User: The target is a transglycosylase SLT domain-containing protein from unclassified Caudoviricetes.

Target sequence: MFILLESSMPGNHKISSHIPKGLTEWEIFTLALIDVESEYQDSIVNKKTGARGVLQIMPIYVKECNRLQNQKVYSFEDAYNPVKSVEMLNIINPEKDIELTIKRHNPRAGKWYRKRILDKMDKIKKLEEKRRIL

Starting minibinder: MITKESYIKLIERLIKSLPPDDRDELERVLEKIRRFFRDDDDDDDDDDDEDKRREKIRIAKQLIKVLEQIAKNEKFRLFVAFILFQLIEVFLP

A model of the two together, with the target as the first chain:
Amino acid sequence: MFILLESSMPGNHKISSHIPKGLTEWEIFTLALIDVESEYQDSIVNKKTGARGVLQIMPIYVKECNRLQNQKVYSFEDAYNPVKSVEMLNIINPEKDIELTIKRHNPRAGKWYRKRILDKMDKIKKLEEKRRIL
Amino acid sequence: MITKESYIKLIERLIKSLPPDDRDELERVLEKIRRFFRDDDDDDDDDDDEDKRREKIRIAKQLIKVLEQIAKNEKFRLFVAFILFQLIEVFLP
């Protein structure tokens, strides 16, 4: 609703230059996914698979990122870096389609994986509302 | 619920991710947070200390300001968002 100058009936006449403070749904999803995968622990390793870091990245994920970038931008050590892990997530998922990304990120997971992510998204949305009241 | 120690670690991880030239402001705020958390753990402190409450809010606002500057770089936006969302639970329980 809030545009700095506009023609809304409820007394808000602002248009366009307002920068929203909230997170996008994709950003909320990204945080939820990190929470489910690692609880934000950047040094965690899955001993069965060797998956690393906040997003539990596999070596093949890094190779696919580099293929899409047409150069070696990332190494498997970068999986421990939260900023670079999110960069890789965005490269693999340029559509920013939450359902497609859930299936892509853990294709073998059962129904509870998706449920956990969606529940965490709801929790983050509630924290966002609490922050705005501050 | 995040602990005070884990919250400090989260901020420390963000600092390590920043270019060295960009770390100073957040490091200074983090030291204020560490000092505040040491004082807040004093068993002699009561919730009726208005000066302590004002200092808590002052530190929280300073942290928000520094974090919002860092989040201008899209790379850090999500990590900053997580730290900000935990702020309420850590500073205003």

The structures and binding outcomes here are all predictions, with no measured affinities behind them.

Binder F82, in helix 4, rests against target L31 and Y40. What does F82->M do?

Advisor: It is predicted to be beneficial and becomes the working design. The binder repositions, and M82 keeps both partners while reaching target I34. A flexible side chain may fit this hydrophobic patch better than a rigid ring.

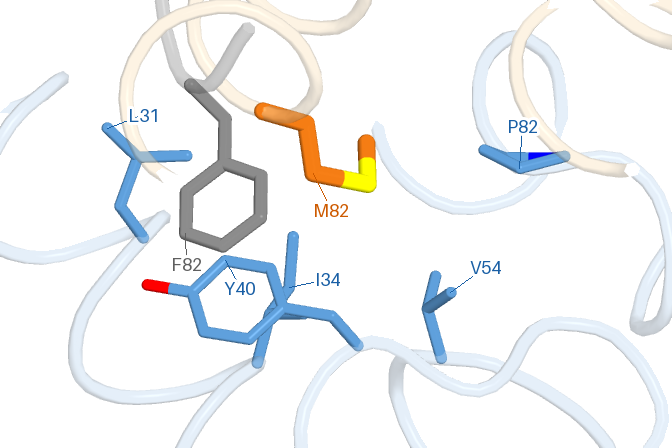
F82->M near target L31, I34 and Y40, with the old side chain gray, the new one orange and target residues blue. Only one of the repeated predictions is pictured each time, with dashes for its possible hydrogen bonds; the text follows the consensus of the predictions, so the two can differ.

User: And L78->I + L92->Y? Binder L78 touches target E27, T30, L31 and V86; L92, in the tail, touches L134.

Advisor: Predicted affinity is higher, so both edits are kept. In an adjusted pose, I78 holds the same partners, Y92 has no lasting contact, and binder A81 gains target L31. Packing may be snugger, but neither edit can be credited alone.

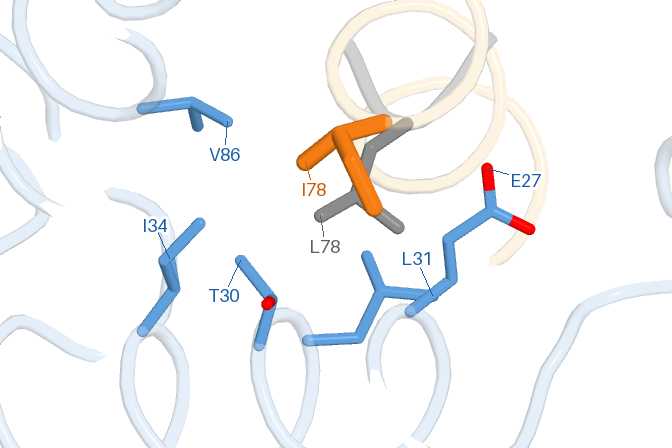
L78->I near target E27, T30, L31 and V86, with the old binder overlaid on the new pose.

User: What about E74->L + R77->Y? Binder E74 has no stable partner, while R77 hydrogen-bonds to the backbone of target K21 and G22 and salt-bridges E27.

Advisor: The variant underperforms badly in silico and is dropped. No reliable pose emerges, so its contacts are unknown. Losing the positive charge facing target E27 is a plausible cause, though the other edit may contribute.

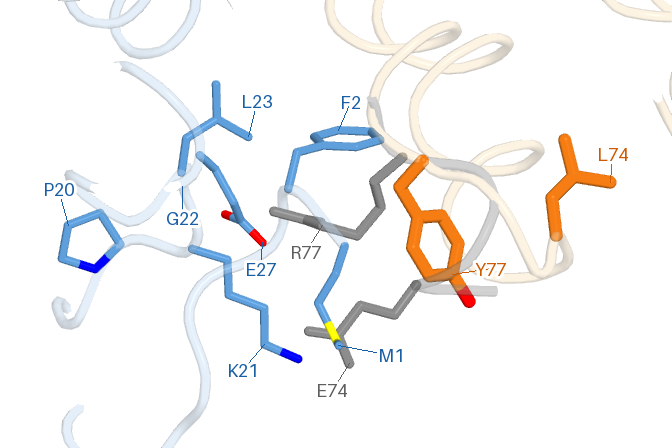
R77->Y + E74->L near target K21, G22, L23 and E27.

User: How does K72->L + R77->K fare? Binder K72 makes no regular contact, and R77 has those same polar bonds.

Advisor: The modelled interface improves, and this becomes the working design. K77 keeps the bonds to target G22 and E27 and lies against L23, while L72 finds no consistent partner. The binder moves, bringing its E68, L84 and F85 to target R131. Lysine seems to supply the needed charge, though the gain belongs to the pair.

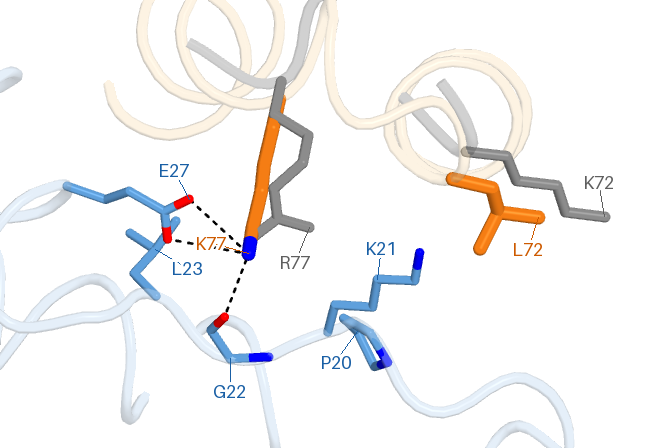
R77->K + K72->L near target G22, L23 and E27.

User: Consider R13->E + Y92->F. Binder R13, in helix 1, salt-bridges target D42 and touches Y80 and P82. Y92 now touches target L134, and its backbone hydrogen-bonds to K130.

Advisor: The pair is computed to be strongly unfavorable and is discarded. F92 preserves its contacts, but E13 loses them all. The likely culprit is the charge reversal, which puts an acid where target D42 had a positive partner.

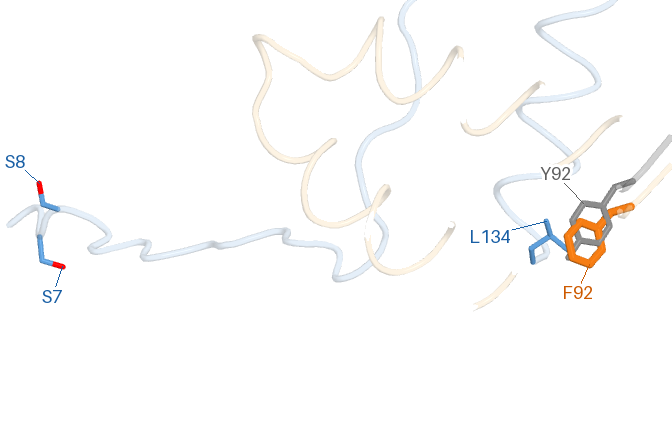
Y92->F near target S7, S8 and L134.

User: What happens with L72->Q + F85->W? Binder L72 has no fixed partner; F85 nestles among target L23, L31, I124, L127, E128 and R131.

Advisor: Predicted affinity is much lower, so neither edit stays. Q72 remains unengaged. W85 gains target Y40 but loses L23, E128 and R131, and the displaced binder loses its tail's hydrogen bonds to K130. Tryptophan may be too bulky here, though it is not tested alone.

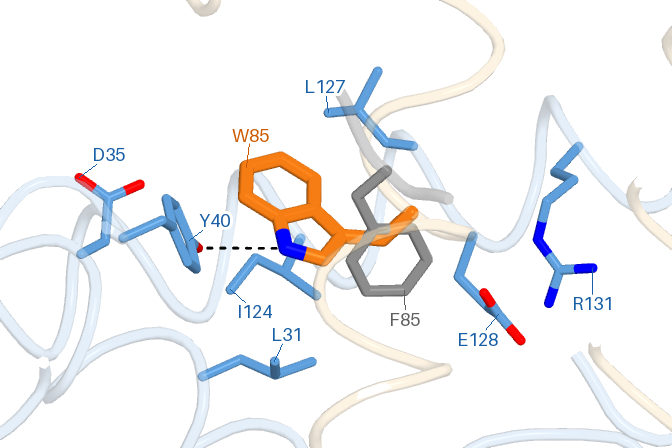
F85->W near target L31, Y40, I124 and L127.

User: And E50->R + I78->V? Binder E50, in helix 3, is outside the interface; I78 meets target E27, T30, L31 and V86.

Advisor: This is predicted to be neutral, leaving the working design unchanged. R50 also stays clear of the target, and V78 gives up only target T30. A slightly smaller branched side chain apparently covers enough of the patch.

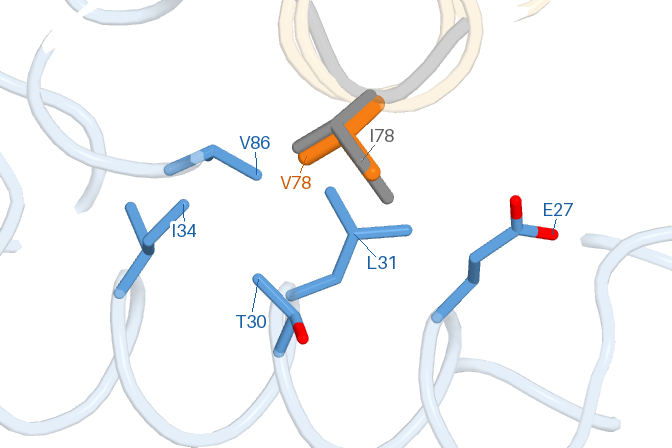
I78->V near target E27, T30, L31 and V86.

User: Binder I88 lies against target K130, R131 and L134. What does I88->L do?

Advisor: It is predicted to be deleterious and is set aside. L88 retains only target R131. The isomers are equally large, so isoleucine's branching near the backbone probably fits this end of the target helix better.

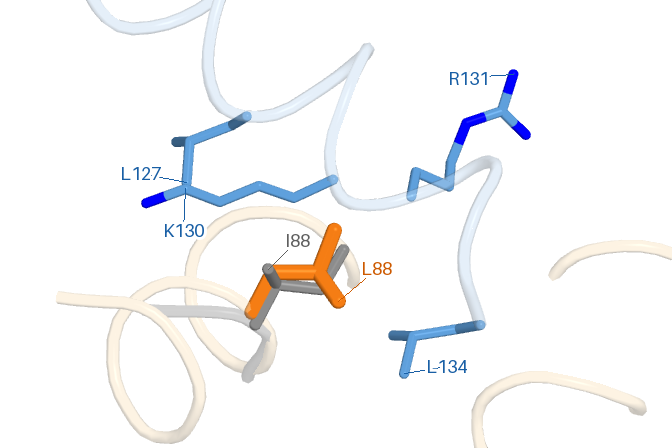
I88->L near target K130, R131 and L134.

User: What about M82->D? Binder M82 currently touches target I34, Y40 and P82.

Advisor: The modelled interface deteriorates sharply, so methionine stays. D82 keeps only target Y40, and binder A81 and F85 lose target L31 as the pose changes. A short, charged side chain is probably costly to bury in this nonpolar patch.

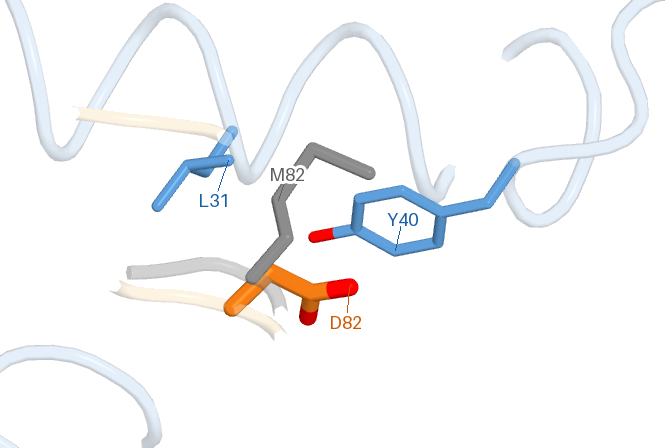
M82->D near target L31 and Y40, with the old binder overlaid on the new pose.

User: How about F79->L + Q86->I? Binder F79 touches target P82, and binder Q86 touches target Y40.

Advisor: Predicted affinity is about the same, and the edits are not adopted. Both residues keep their partners, and L79 adds target V83, while binder F85 loses target R131. These positions seem to tolerate aliphatic replacements.

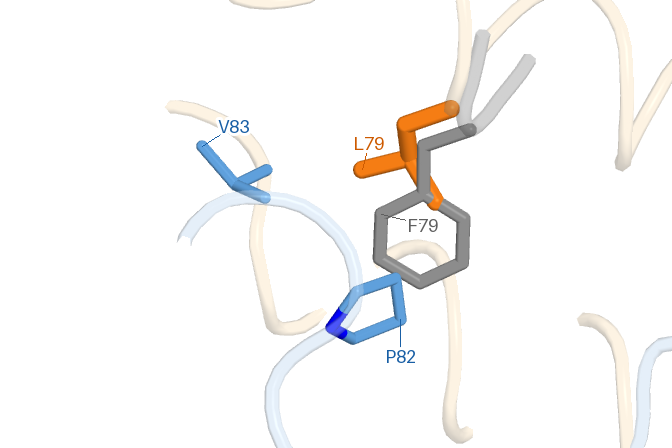
F79->L near target P82 and V83.

User: And F37->L + L84->I? Binder F37, in helix 2, is away from the interface, and L84 leans on target R131.

Advisor: The variant performs comparably in silico, so the working design stands. L37 stays out of contact and I84 still meets target R131. Either isomer can probably rest along the arginine's hydrocarbon stem.

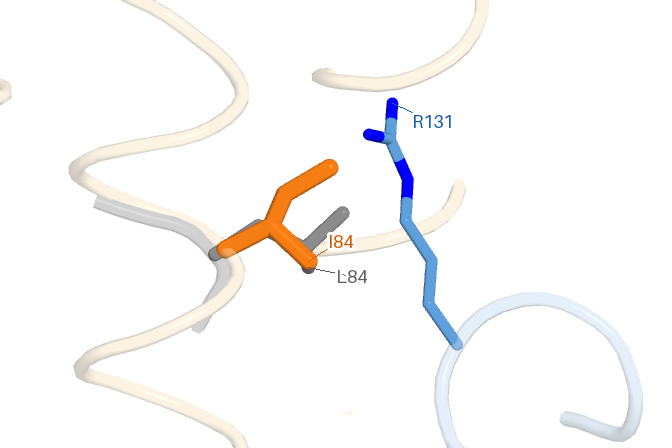
L84->I near target R131.

User: What does F37->T + F85->L do? Binder F37 has no target partner, while F85 spans the site from target L23 and L31 to R131.

Advisor: It is computed to be unfavorable and is not kept. L85 reaches only target L31 and I124, and the binder shifts, breaking the salt bridge from its E68 to target R131. That movement may be responsible, or T37, still out of contact, may weaken the binder's fold.

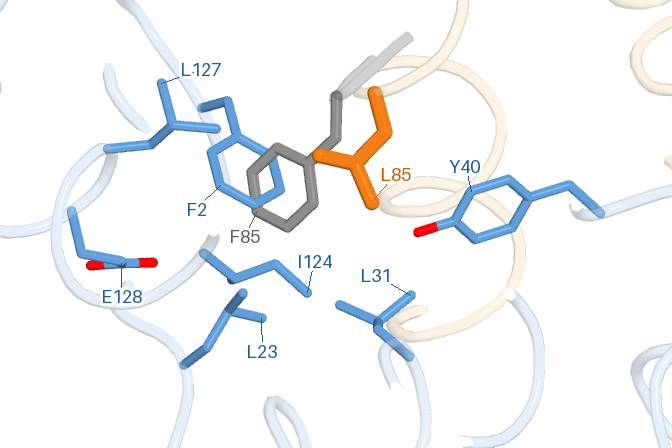
F85->L near target L23, L31, I124 and L127.

User: Consider R13->Y + K56->Y. Binder R13 pairs with target D42 and touches Y80 and P82; K56 has no regular partner.

Advisor: Predicted affinity falls steeply, and the variant is dropped. In an altered pose, Y13 touches target D42, N81 and P82 but cannot form the salt bridge, and Y56 engages nothing. Both replacements of R13 remove its positive charge, suggesting that it matters, although each comes with a second edit.

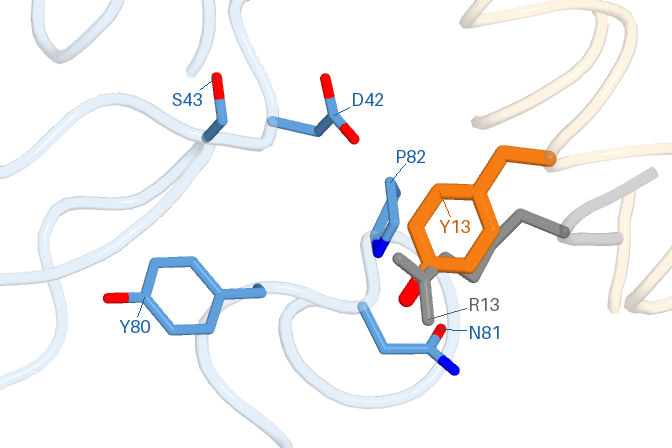
R13->Y near target D42, N81 and P82.

User: The backbone of binder P93, at the C-terminus, hydrogen-bonds to target K130. What about P93->Y?

Advisor: It underperforms in silico, so proline stays. Y93 loses that bond, and the binder resettles, pulling its E68 and L84 off target R131. Proline's rigidity may help position the tail in this design.

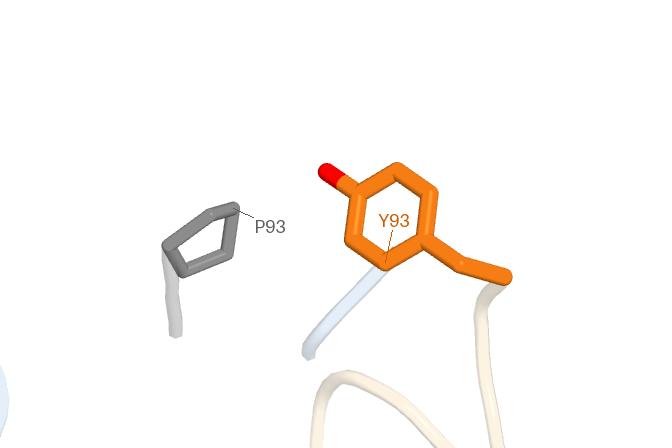
P93->Y, with the old binder overlaid on the new pose and no target residue near enough to draw.

User: How does A81->N + F85->T fare? Binder A81 touches target L31, and F85 contacts L23, L31, I124, L127, E128 and R131.

Advisor: It outperforms the working design in silico and replaces it. N81 touches target L23 and L31, while T85 only grazes Y40, I124, L127 and E128. The binder reseats, its I64 meeting target R131 and its tail releasing K130. N81 may take over some of the ring's role, but the contacts do not clearly explain the gain, and neither edit is isolated.

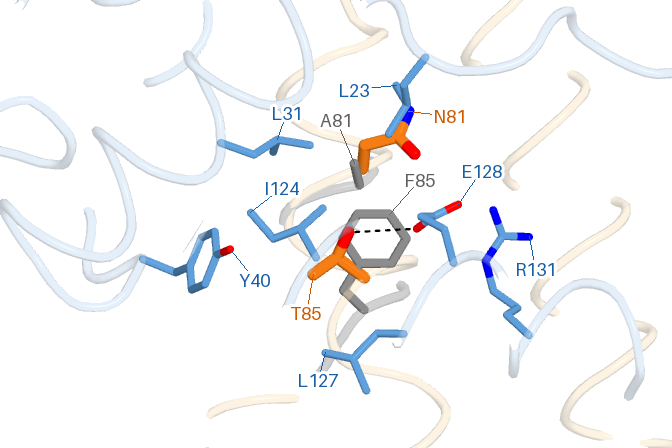
F85->T + A81->N near target L23, L31, I124 and L127.

User: And I2->L + I88->L? Binder I2, near the N-terminus, has no lasting contact; I88 now touches target K130 and R131.

Advisor: The modelled interface deteriorates, and both edits are discarded. With the binder repositioned, L2 brushes target E39, Y40 and Q41, and L88 trades K130 for L127. Since I88->L is also unfavorable alone, it is the likelier cause.

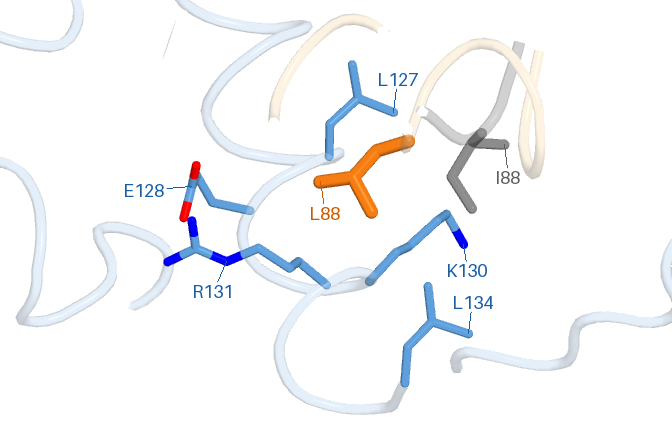
I88->L near target L127, K130 and R131.

User: What about F79->L + I88->L? Binder F79 rests on target P82, and I88 on K130 and R131.

Advisor: The pair is predicted to be deleterious and is not adopted. L79 keeps target P82, while L88 again swaps K130 for L127. F79->L appears earlier in a neutral pair, which points to position 88.

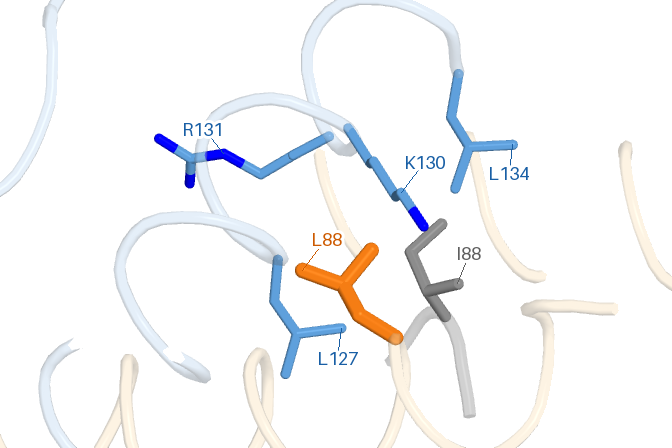
I88->L near target L127, K130, R131 and L134.

User: Which design is best overall?

Advisor: The one carrying F82->M + L78->I + L92->Y + K72->L + R77->K + A81->N + F85->T. It far outperforms the starting design in silico, and its interface is predicted with confidence.

Final sequence: MITKESYIKLIERLIKSLPPDDRDELERVLEKIRRFFRDDDDDDDDDDDEDKRREKIRIAKQLIKVLEQIALNEKFKIFVNMILTQLIEVFYP

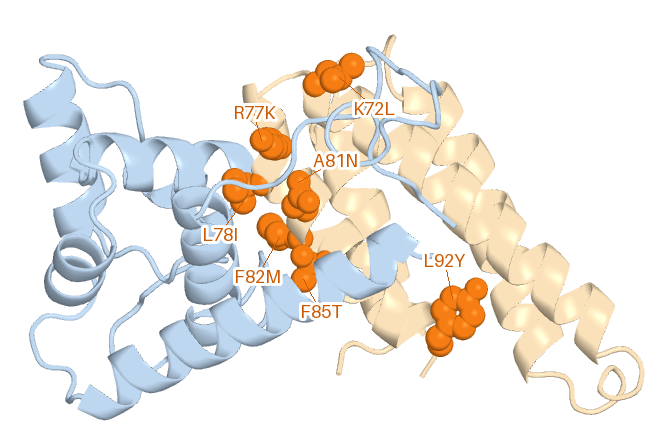
The whole final complex, with the target pale blue, the binder pale orange and side chains differing from the start as orange spheres.

User: What does this target want from a binder?

Advisor: The predictions favor a largely hydrophobic face on helix 4, flanked by salt bridges. Binder position 78 suits a branched aliphatic residue against target T30, L31 and V86. Position 82 favors methionine against target I34 and Y40, and position 88 prefers isoleucine beside target K130 and R131. Asparagine at 81 with threonine at 85 is favored as a pair, so more contact at 85 is not always better. Binder positions 79, 84 and 86 appear more forgiving.

Positive charge is favored at binder 13, facing target D42, and at 77, facing target E27. In the final model, binder E68 and E89 also pair with target R131 and K123.

The predictions argue against aspartate at binder 82, leucine at 88 and tyrosine in place of P93. On the less direct evidence of paired edits, they also disfavor tryptophan or leucine at 85 and removing the positive charge at 13 or 77.